Side-chain chemistry of an antibody Fv designed against TraK

Our target is TraK, a conjugal transfer protein from Pseudomonas. Here is its sequence: MKTLSLRIAERVIKNEDPRSALAHRAVVVIHKKEIQEAIQRGYSLLSIWTTLREEGMVNFGYQAFSRHTRAIVKPLLDDTELNNKRCSSEHK

The binder is an antibody Fv, and it starts out like this: VH: QVQLVQSGAEVKKPGASVKVSCKASGYTFTVYLMHWVRQAPGQGLEWMGRILTDDGSTKYAPRLQDRVTMTRDTSTSTVYMELSSLRSEDTAVYYCARHDLRGVDYWGQGTTVTVSS VL: DVVMTQSPLSLPVTLGQPASISCKSSQSLLKLSGYTYLNWFQQRPGQSPRRLIYWASDRDSGVPDRFSGSGSGTDFTLKISRVEAEDVGVYYCMQNLGQRYTFGQGTRLEIK

Structure prediction before any mutation:
Amino acid sequence: MKTLSLRIAERVIKNEDPRSALAHRAVVVIHKKEIQEAIQRGYSLLSIWTTLREEGMVNFGYQAFSRHTRAIVKPLLDDTELNNKRCSSEHK
Amino acid sequence: QVQLVQSGAEVKKPGASVKVSCKASGYTFTVYLMHWVRQAPGQGLEWMGRILTDDGSTKYAPRLQDRVTMTRDTSTSTVYMELSSLRSEDTAVYYCARHDLRGVDYWGQGTTVTVSS
Amino acid sequence: DVVMTQSPLSLPVTLGQPASISCKSSQSLLKLSGYTYLNWFQQRPGQSPRRLIYWASDRDSGVPDRFSGSGSGTDFTLKISRVEAEDVGVYYCMQNLGQRYTFGQGTRLEIK
């Protein structure tokens, strides 16, 4: 049986206007694991959105995609700690 | 209700071109992709390509990519498929088909294109 | 491209009996998300195709529950628990894994 969040997302996609924020959120929930894996591999949200859009998996704009992804796919997107570490990389 | 209404039957000679239209209604045109699929007499379905209706970006089947062009007009909610350098083996019914997250969900009624000398 | 192979290509069935159609893909249609990108379509004589199944096993709206899809990865099955007269037609599987889609050859279901 799929998780509750996936079951909710599927119901939303079937019943809601695809332009709604609920439907956009549901699409991101369905693709969460793939989005998260791509982020962990260092791909930008723009590259992820572009690829999913070309595959027919996302049919809405980048701004909505980015907003829902940041809310749903844990704050792996906040690289403030990585930026600070980059400044001190002469460590050797 | 979702409707995809295609242009009427065409008869063409080898070497000519054909342009088939597909007018969408009952939904927001730019939030769904459109596919074109053809079916030769007595044969199965052949995917020809798809167009992103919001920006017009296309992807074509490799076998056809040098002869097929897909366009759209957002003001009329219409997608077009043009196939050039027609051959007798291009005789088929041509379908437009809408794409949702889950795959292809709605099909046009089909347009018969006959290529004969 | 992903090759989709259906069997049988012709399926004569007695009314009221079950039918089973196989579809095999040349690569896995299962994505990391847990979704399997396989559709089944029915094309009745003289009509446009109609989606029956998406994500390998989910029935589309208005599809009778005598239709069921199963399988994961590369091996898929469409079953009709009791064939009715209106089920005559050609059945296709299709993969929608990436940007290019491909169909199986079709299975013609006939009442004998």

The site on TraK combines helices and loops. The helices supply many charged residues, including E10, K33, E34, E37, R53, E54 and E55, along with the hydrophobic L6, I13 and I30. The loops add K2, the pair P18 and R19, and the stretch from G56 to N59.

Antibody residues are always marked VH or VL, and unmarked residues belong to TraK. Numbering runs sequentially along each chain, without an antibody scheme. All the structures here are computed, and each effect on binding is a model's judgment of the interface, not a measurement. We compare each mutant with the parent sequence, meaning the best design up to that point.

1. We begin in CDR-H3 with VH H99Q, which comes out ahead in the prediction. The histidine lies against G56 and hydrogen-bonds to its backbone. The glutamine bonds to the backbone of E55 instead, and VH V31 settles against N59. A flexible amide may fit this run of backbone more easily than a ring does. The edit enters the parent sequence.

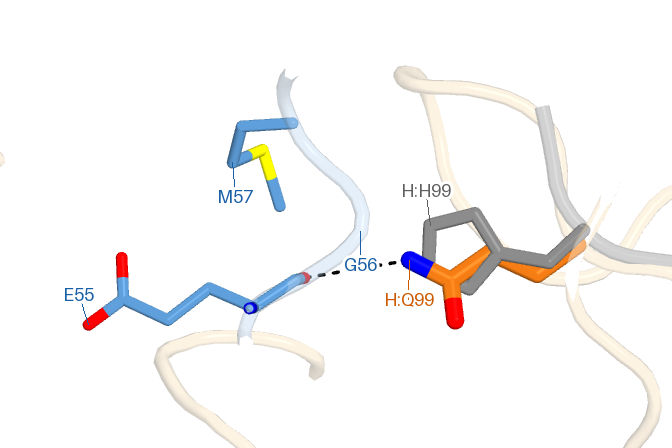
VH H99Q, with the old side chain in gray, the new one in orange, and TraK's E55, G56 and M57 in blue. The close-ups each come from a single predicted structure, whose polar contacts are dashed; the text counts only contacts that most of the models share.

2. The next mutant combines VH T28K/Q99Y with VL Q99Y, and it scores below the parent sequence. At VH 28, a hydrogen bond to R19 gives way to a positive charge beside that arginine. VH Y99 rests on G56 but lacks the bond to the E55 backbone, and VL Y99 only grazes E54 and E55, where the glutamine sits snugly. Any of these could outweigh the contacts gained elsewhere.

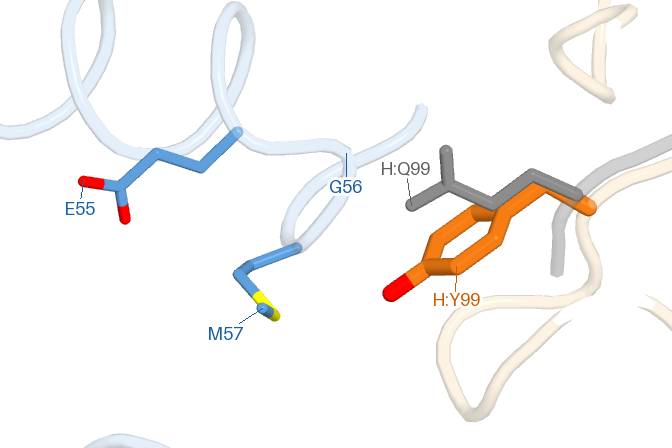
VH Q99Y beside TraK's E55, G56 and M57.

3. Now take VH Y32F with VL L97F, a pair that scores about level with the parent sequence. The ring at VH 32 meets P18 with or without its hydroxyl, and VL F97 just brushes E55. Hydrogen bonds rearrange around E54, E55 and G56 with no apparent net benefit, and we keep neither edit.

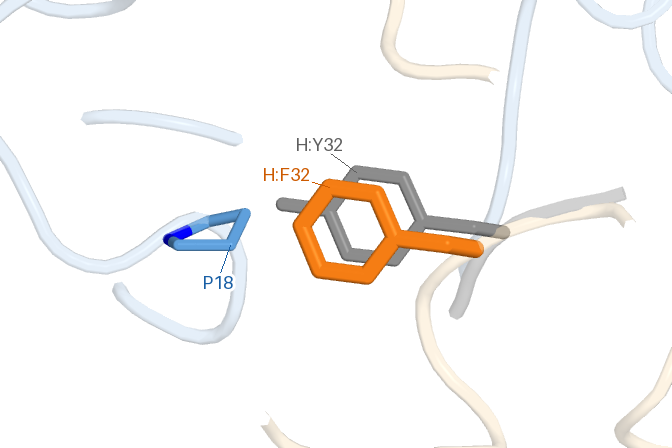
VH Y32F next to TraK's P18.

4. With VH L33S, in CDR-H1, the Fv is expected to be a much weaker binder. The leucine leans on G56, whereas the serine makes no lasting contact with TraK, and VH V31 also stops pressing against N59. Glycine leaves the backbone open for a side chain to cover, and serine is probably too short to do that.

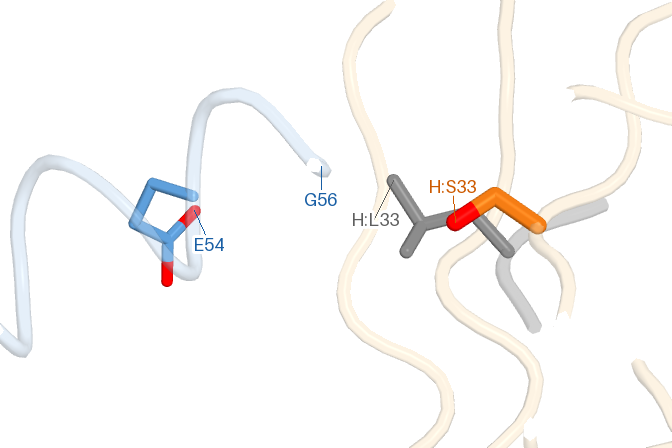
VH L33S with TraK's E54 and G56.

5. VH Q99D/L101A together with VL S33N falls far behind in the prediction. The aspartate loses the bond to the E55 backbone. The alanine only skims G56 and M57, where the leucine nestles against I13 and M57, while VL 33 stays at the fringe either way. The whole Fv shifts, and VH L33 comes off G56. The CDR-H3 edits look the likelier cause, but we cannot separate the three.

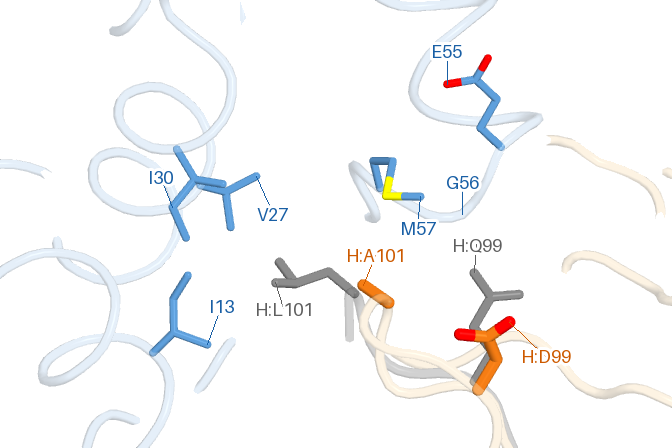
VH Q99D/L101A among TraK's I13, E55, G56 and M57.

6. Pairing VH D55F with VL W55Y is predicted to impair binding. The phenylalanine still lies along R53, but it cannot make the aspartate's salt bridge. In CDR-L2, the smaller tyrosine hardly reaches E10, which the tryptophan covers, and elsewhere VL L32 pulls away from K33 and E34. Lost charge pairing and lost surface are both plausible costs.

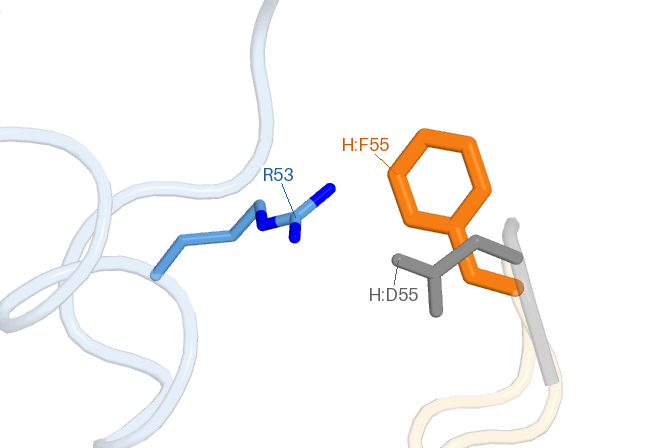
VH D55F beside TraK's R53.

7. Next comes VH V31I with VL Y101L, and this mutant scores above the parent sequence. The isoleucine does what the valine does, touching P18, R19 and N59 and keeping a backbone hydrogen bond to N59. VL L101 gives up the tyrosine's faint contact with E55, and VH Y32 leaves P18. These contacts do not explain the gain. Both edits go forward together.

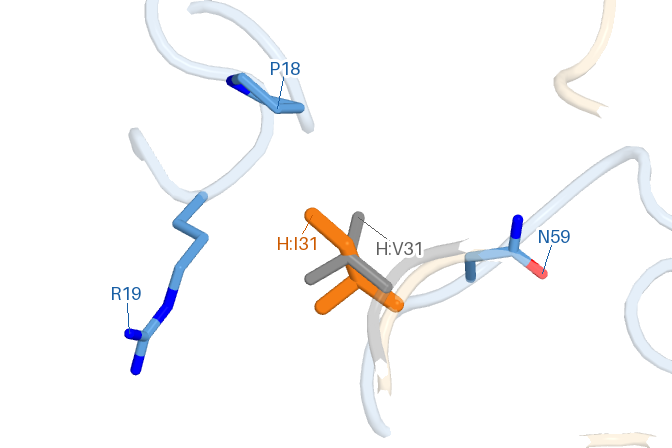
VH V31I with TraK's P18, R19 and N59.

8. VH L101D makes the Fv far less likely to bind, by the model. In the parent sequence, this leucine sits in a largely hydrophobic patch formed by I13, I30, H31 and M57. The model cannot place the mutant on TraK reliably, so we have no new contacts to read. The likely problem is the cost of taking a carboxylate out of water and setting it against nonpolar side chains.

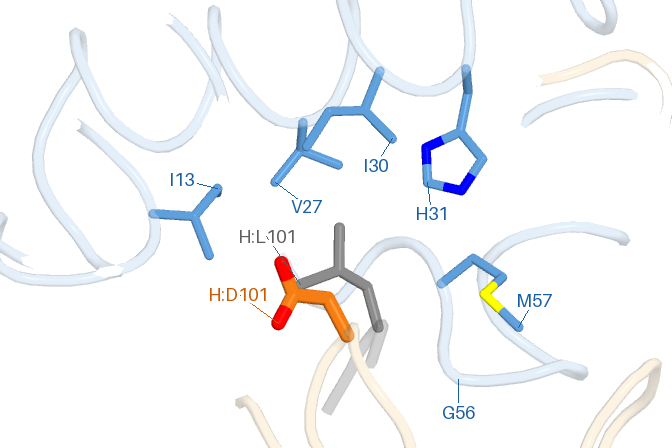
VH L101D laid onto the parent sequence's pose, among TraK's I13, I30, H31 and M57.

9. Moving to CDR-L1, VL Y35A scores far below the parent sequence. The tyrosine does two jobs: its ring lies against K2, L6, E10 and I30, and it hydrogen-bonds to E10. Alanine does neither. Since this is the only edit, we can infer that the tyrosine is one of the anchors of the modelled interface.

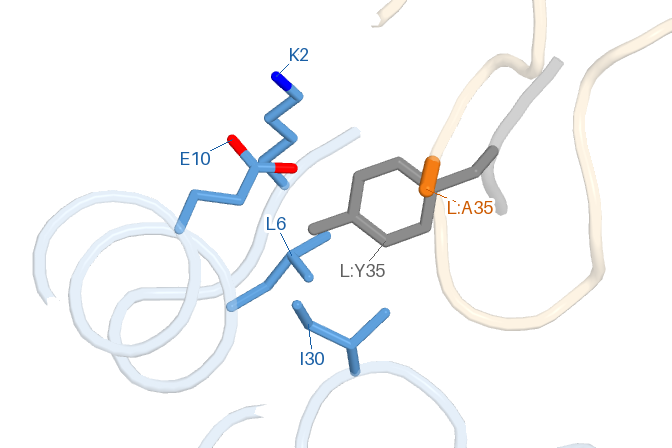
VL Y35A with TraK's K2, L6, E10 and I30.

10. In the same loop, VL S33K is predicted to impair binding severely. The serine tucks against E34, while the lysine reaches over to E37 without forming a salt bridge. VL L32 loses K33, VL Y35 loses K2, and VH L52 loses E54. Nearby acids might seem to invite a lysine, but its length appears to unsettle the neighbouring contacts.

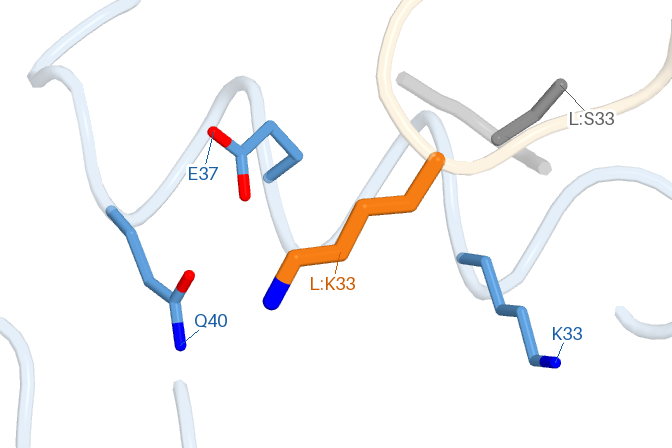
VL S33K near TraK's K33, E37 and Q40, with the old binder laid onto the new pose.

11. The triple mutant VH I31V/L33D/V104L is expected to be a stronger binder. VH 31 returns to valine, which keeps P18 and R19 but lets go of N59. VH D33 trades the leucine's contact with G56 for a salt bridge to R53, while VH D55 loses its own bridge to that arginine and VH Q99 loses its bond to E55. VH L104 has no steady contact with TraK, though VH L101 now reaches V58 and N59. The new bridge could explain why aspartate is accepted where serine fares badly, but no mutant isolates that edit. All three join the parent sequence.

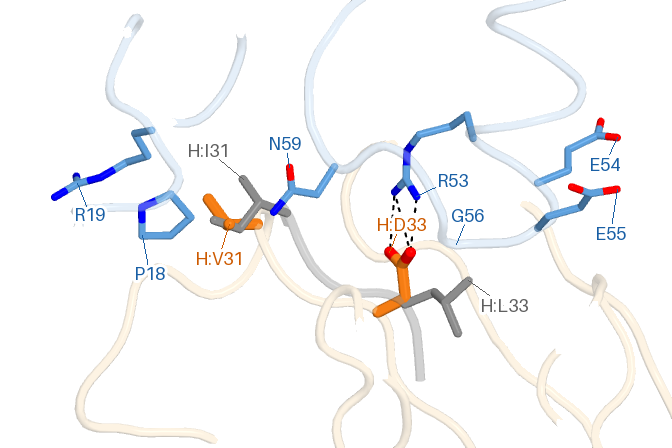
VH I31V/L33D with TraK's P18, R19, R53, G56 and N59.

12. On this background, VH L101G leaves predicted binding about unchanged. The leucine now lies along M57, V58 and N59, and glycine keeps only a light touch on G56 and M57. Meanwhile VH R102 meets I13, VL Y35 meets L6, and VH V31 makes a backbone hydrogen bond to N59, which may compensate. Losing this side chain seems easier to absorb than making it acidic, although the two tests use different backgrounds. The leucine stays.

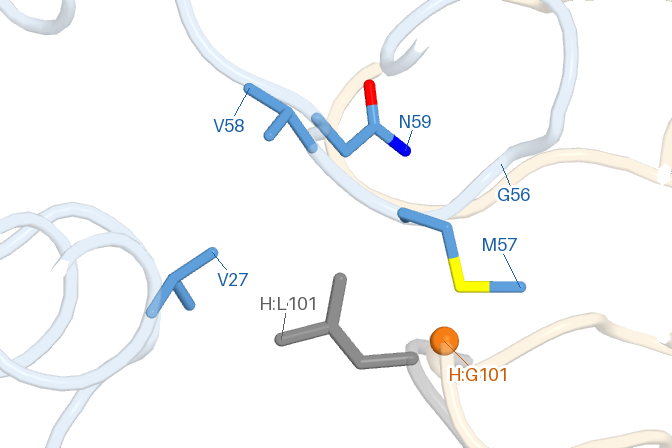
VH L101G beside TraK's G56, M57, V58 and N59.

13. VH V31G comes out behind in the prediction. Glycine makes a backbone hydrogen bond to N59, but it has nothing to set against P18 and R19, and VH L101 slips off M57. New polar contacts from VH Q99 and VL K31 apparently fall short of making up for this. Valine and isoleucine both cover P18 and R19, which suggests that some nonpolar bulk matters here.

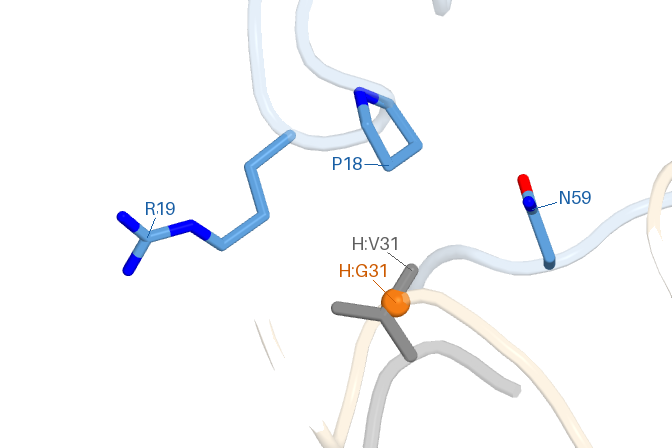
VH V31G with TraK's P18, R19 and N59.

14. Combine VH L101A with VL K31S/L32N, and the model finds the Fv much less likely to bind. The edits remove the VH leucine lying along M57 to N59, the VL lysine that bridges to E55, and the VL leucine resting on K33, E34 and E37. No dependable arrangement of the complex emerges. Because glycine is tolerated at VH 101 on this background, suspicion falls mainly on the VL edits.

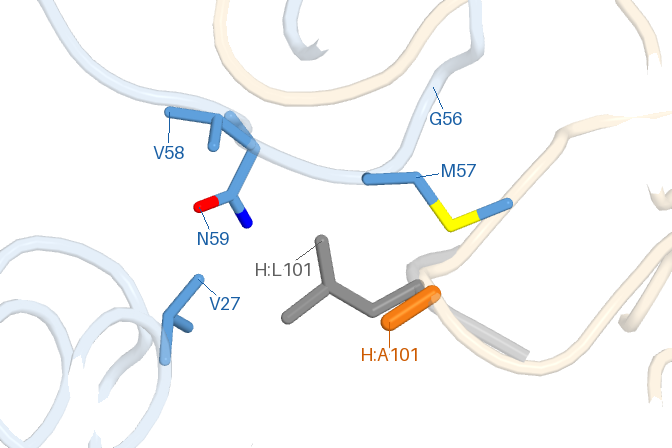
VH L101A laid onto the parent sequence's pose, near TraK's M57, V58 and N59.

15. VH D33H with VL K31S scores far below the parent sequence. The histidine leaves R53 to touch and hydrogen-bond with N59, and the serine stays by E34 but cannot pair with the charge of E55. Each edit therefore removes a salt bridge. VH D55 recovers its bridge to R53, but VH L101 loses V58 and N59. The missing charge pairs probably matter, though we cannot divide the cost between them.

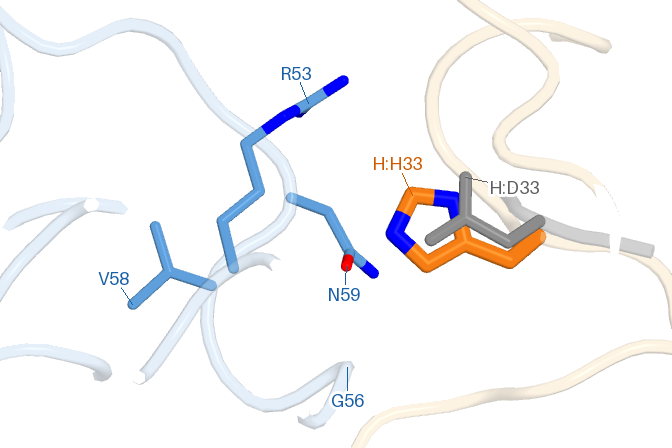
VH D33H with TraK's R53, G56, V58 and N59.

16. VL L32N on its own is expected to give a far weaker binder. The leucine lies across K33, E34 and E37, and with asparagine the model reaches no trustworthy placement of the Fv. Lysine and glutamate are charged at their tips, but their stems are hydrocarbon. Leucine presumably rests on those stems in a way that a polar amide cannot. This edit alone could account for the result of mutant 14.

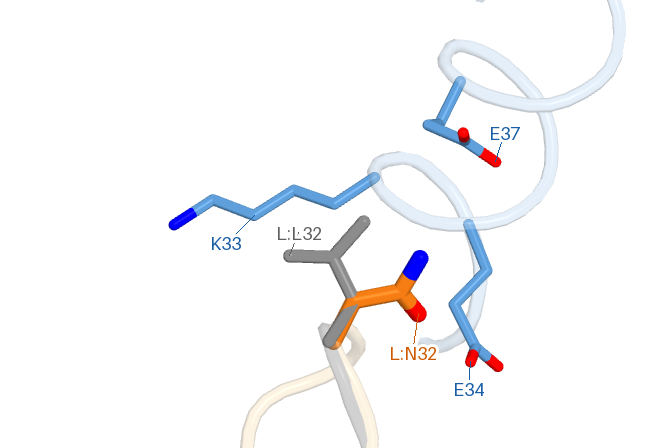
VL L32N laid onto the parent sequence's pose, beside TraK's K33, E34 and E37.

The best design overall is mutant 11, which comes out far ahead of the starting Fv in the prediction and has a confidently modelled interface. It differs from the start by VH L33D/H99Q/V104L and VL Y101L, and it reads: VH: QVQLVQSGAEVKKPGASVKVSCKASGYTFTVYDMHWVRQAPGQGLEWMGRILTDDGSTKYAPRLQDRVTMTRDTSTSTVYMELSSLRSEDTAVYYCARQDLRGLDYWGQGTTVTVSS VL: DVVMTQSPLSLPVTLGQPASISCKSSQSLLKLSGYTYLNWFQQRPGQSPRRLIYWASDRDSGVPDRFSGSGSGTDFTLKISRVEAEDVGVYYCMQNLGQRLTFGQGTRLEIK

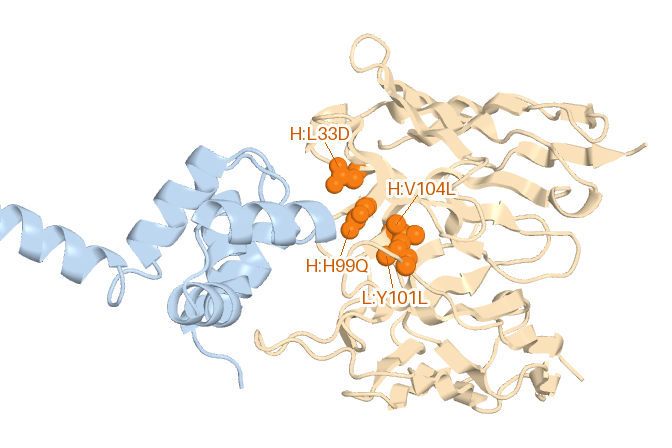
The whole final complex, with TraK in pale blue, the Fv in pale orange, and the side chains that differ from the start as orange spheres.

So what does TraK want from a binder? In CDR-L1, the predictions favor a tyrosine at VL 35 to cover I30 and bond to E10, and a leucine at VL 32 across the stems of K33, E34 and E37. Between them, at VL 33, they prefer a small serine to a lysine. On the VH side, they favor valine or isoleucine at VH 31 against P18 and R19, and glutamine over histidine at VH 99.

VH 33 seems to need a side chain that engages the target, either leucine on G56 or, as in the best design, aspartate paired with R53. The predictions also lean toward a lysine at VL 31 facing E55, although the evidence for both of these salt bridges comes from combined edits. VH 101 suits leucine and, in the best design, tolerates glycine.

What the predictions warn against is an acid at VH 101, a polar replacement for VL L32, and trimming VL 35, VH 31 or VH 33 until the side chain no longer reaches TraK. Charged as this site is, the designs they favor cover its nonpolar surfaces and put charges where a partner is within reach.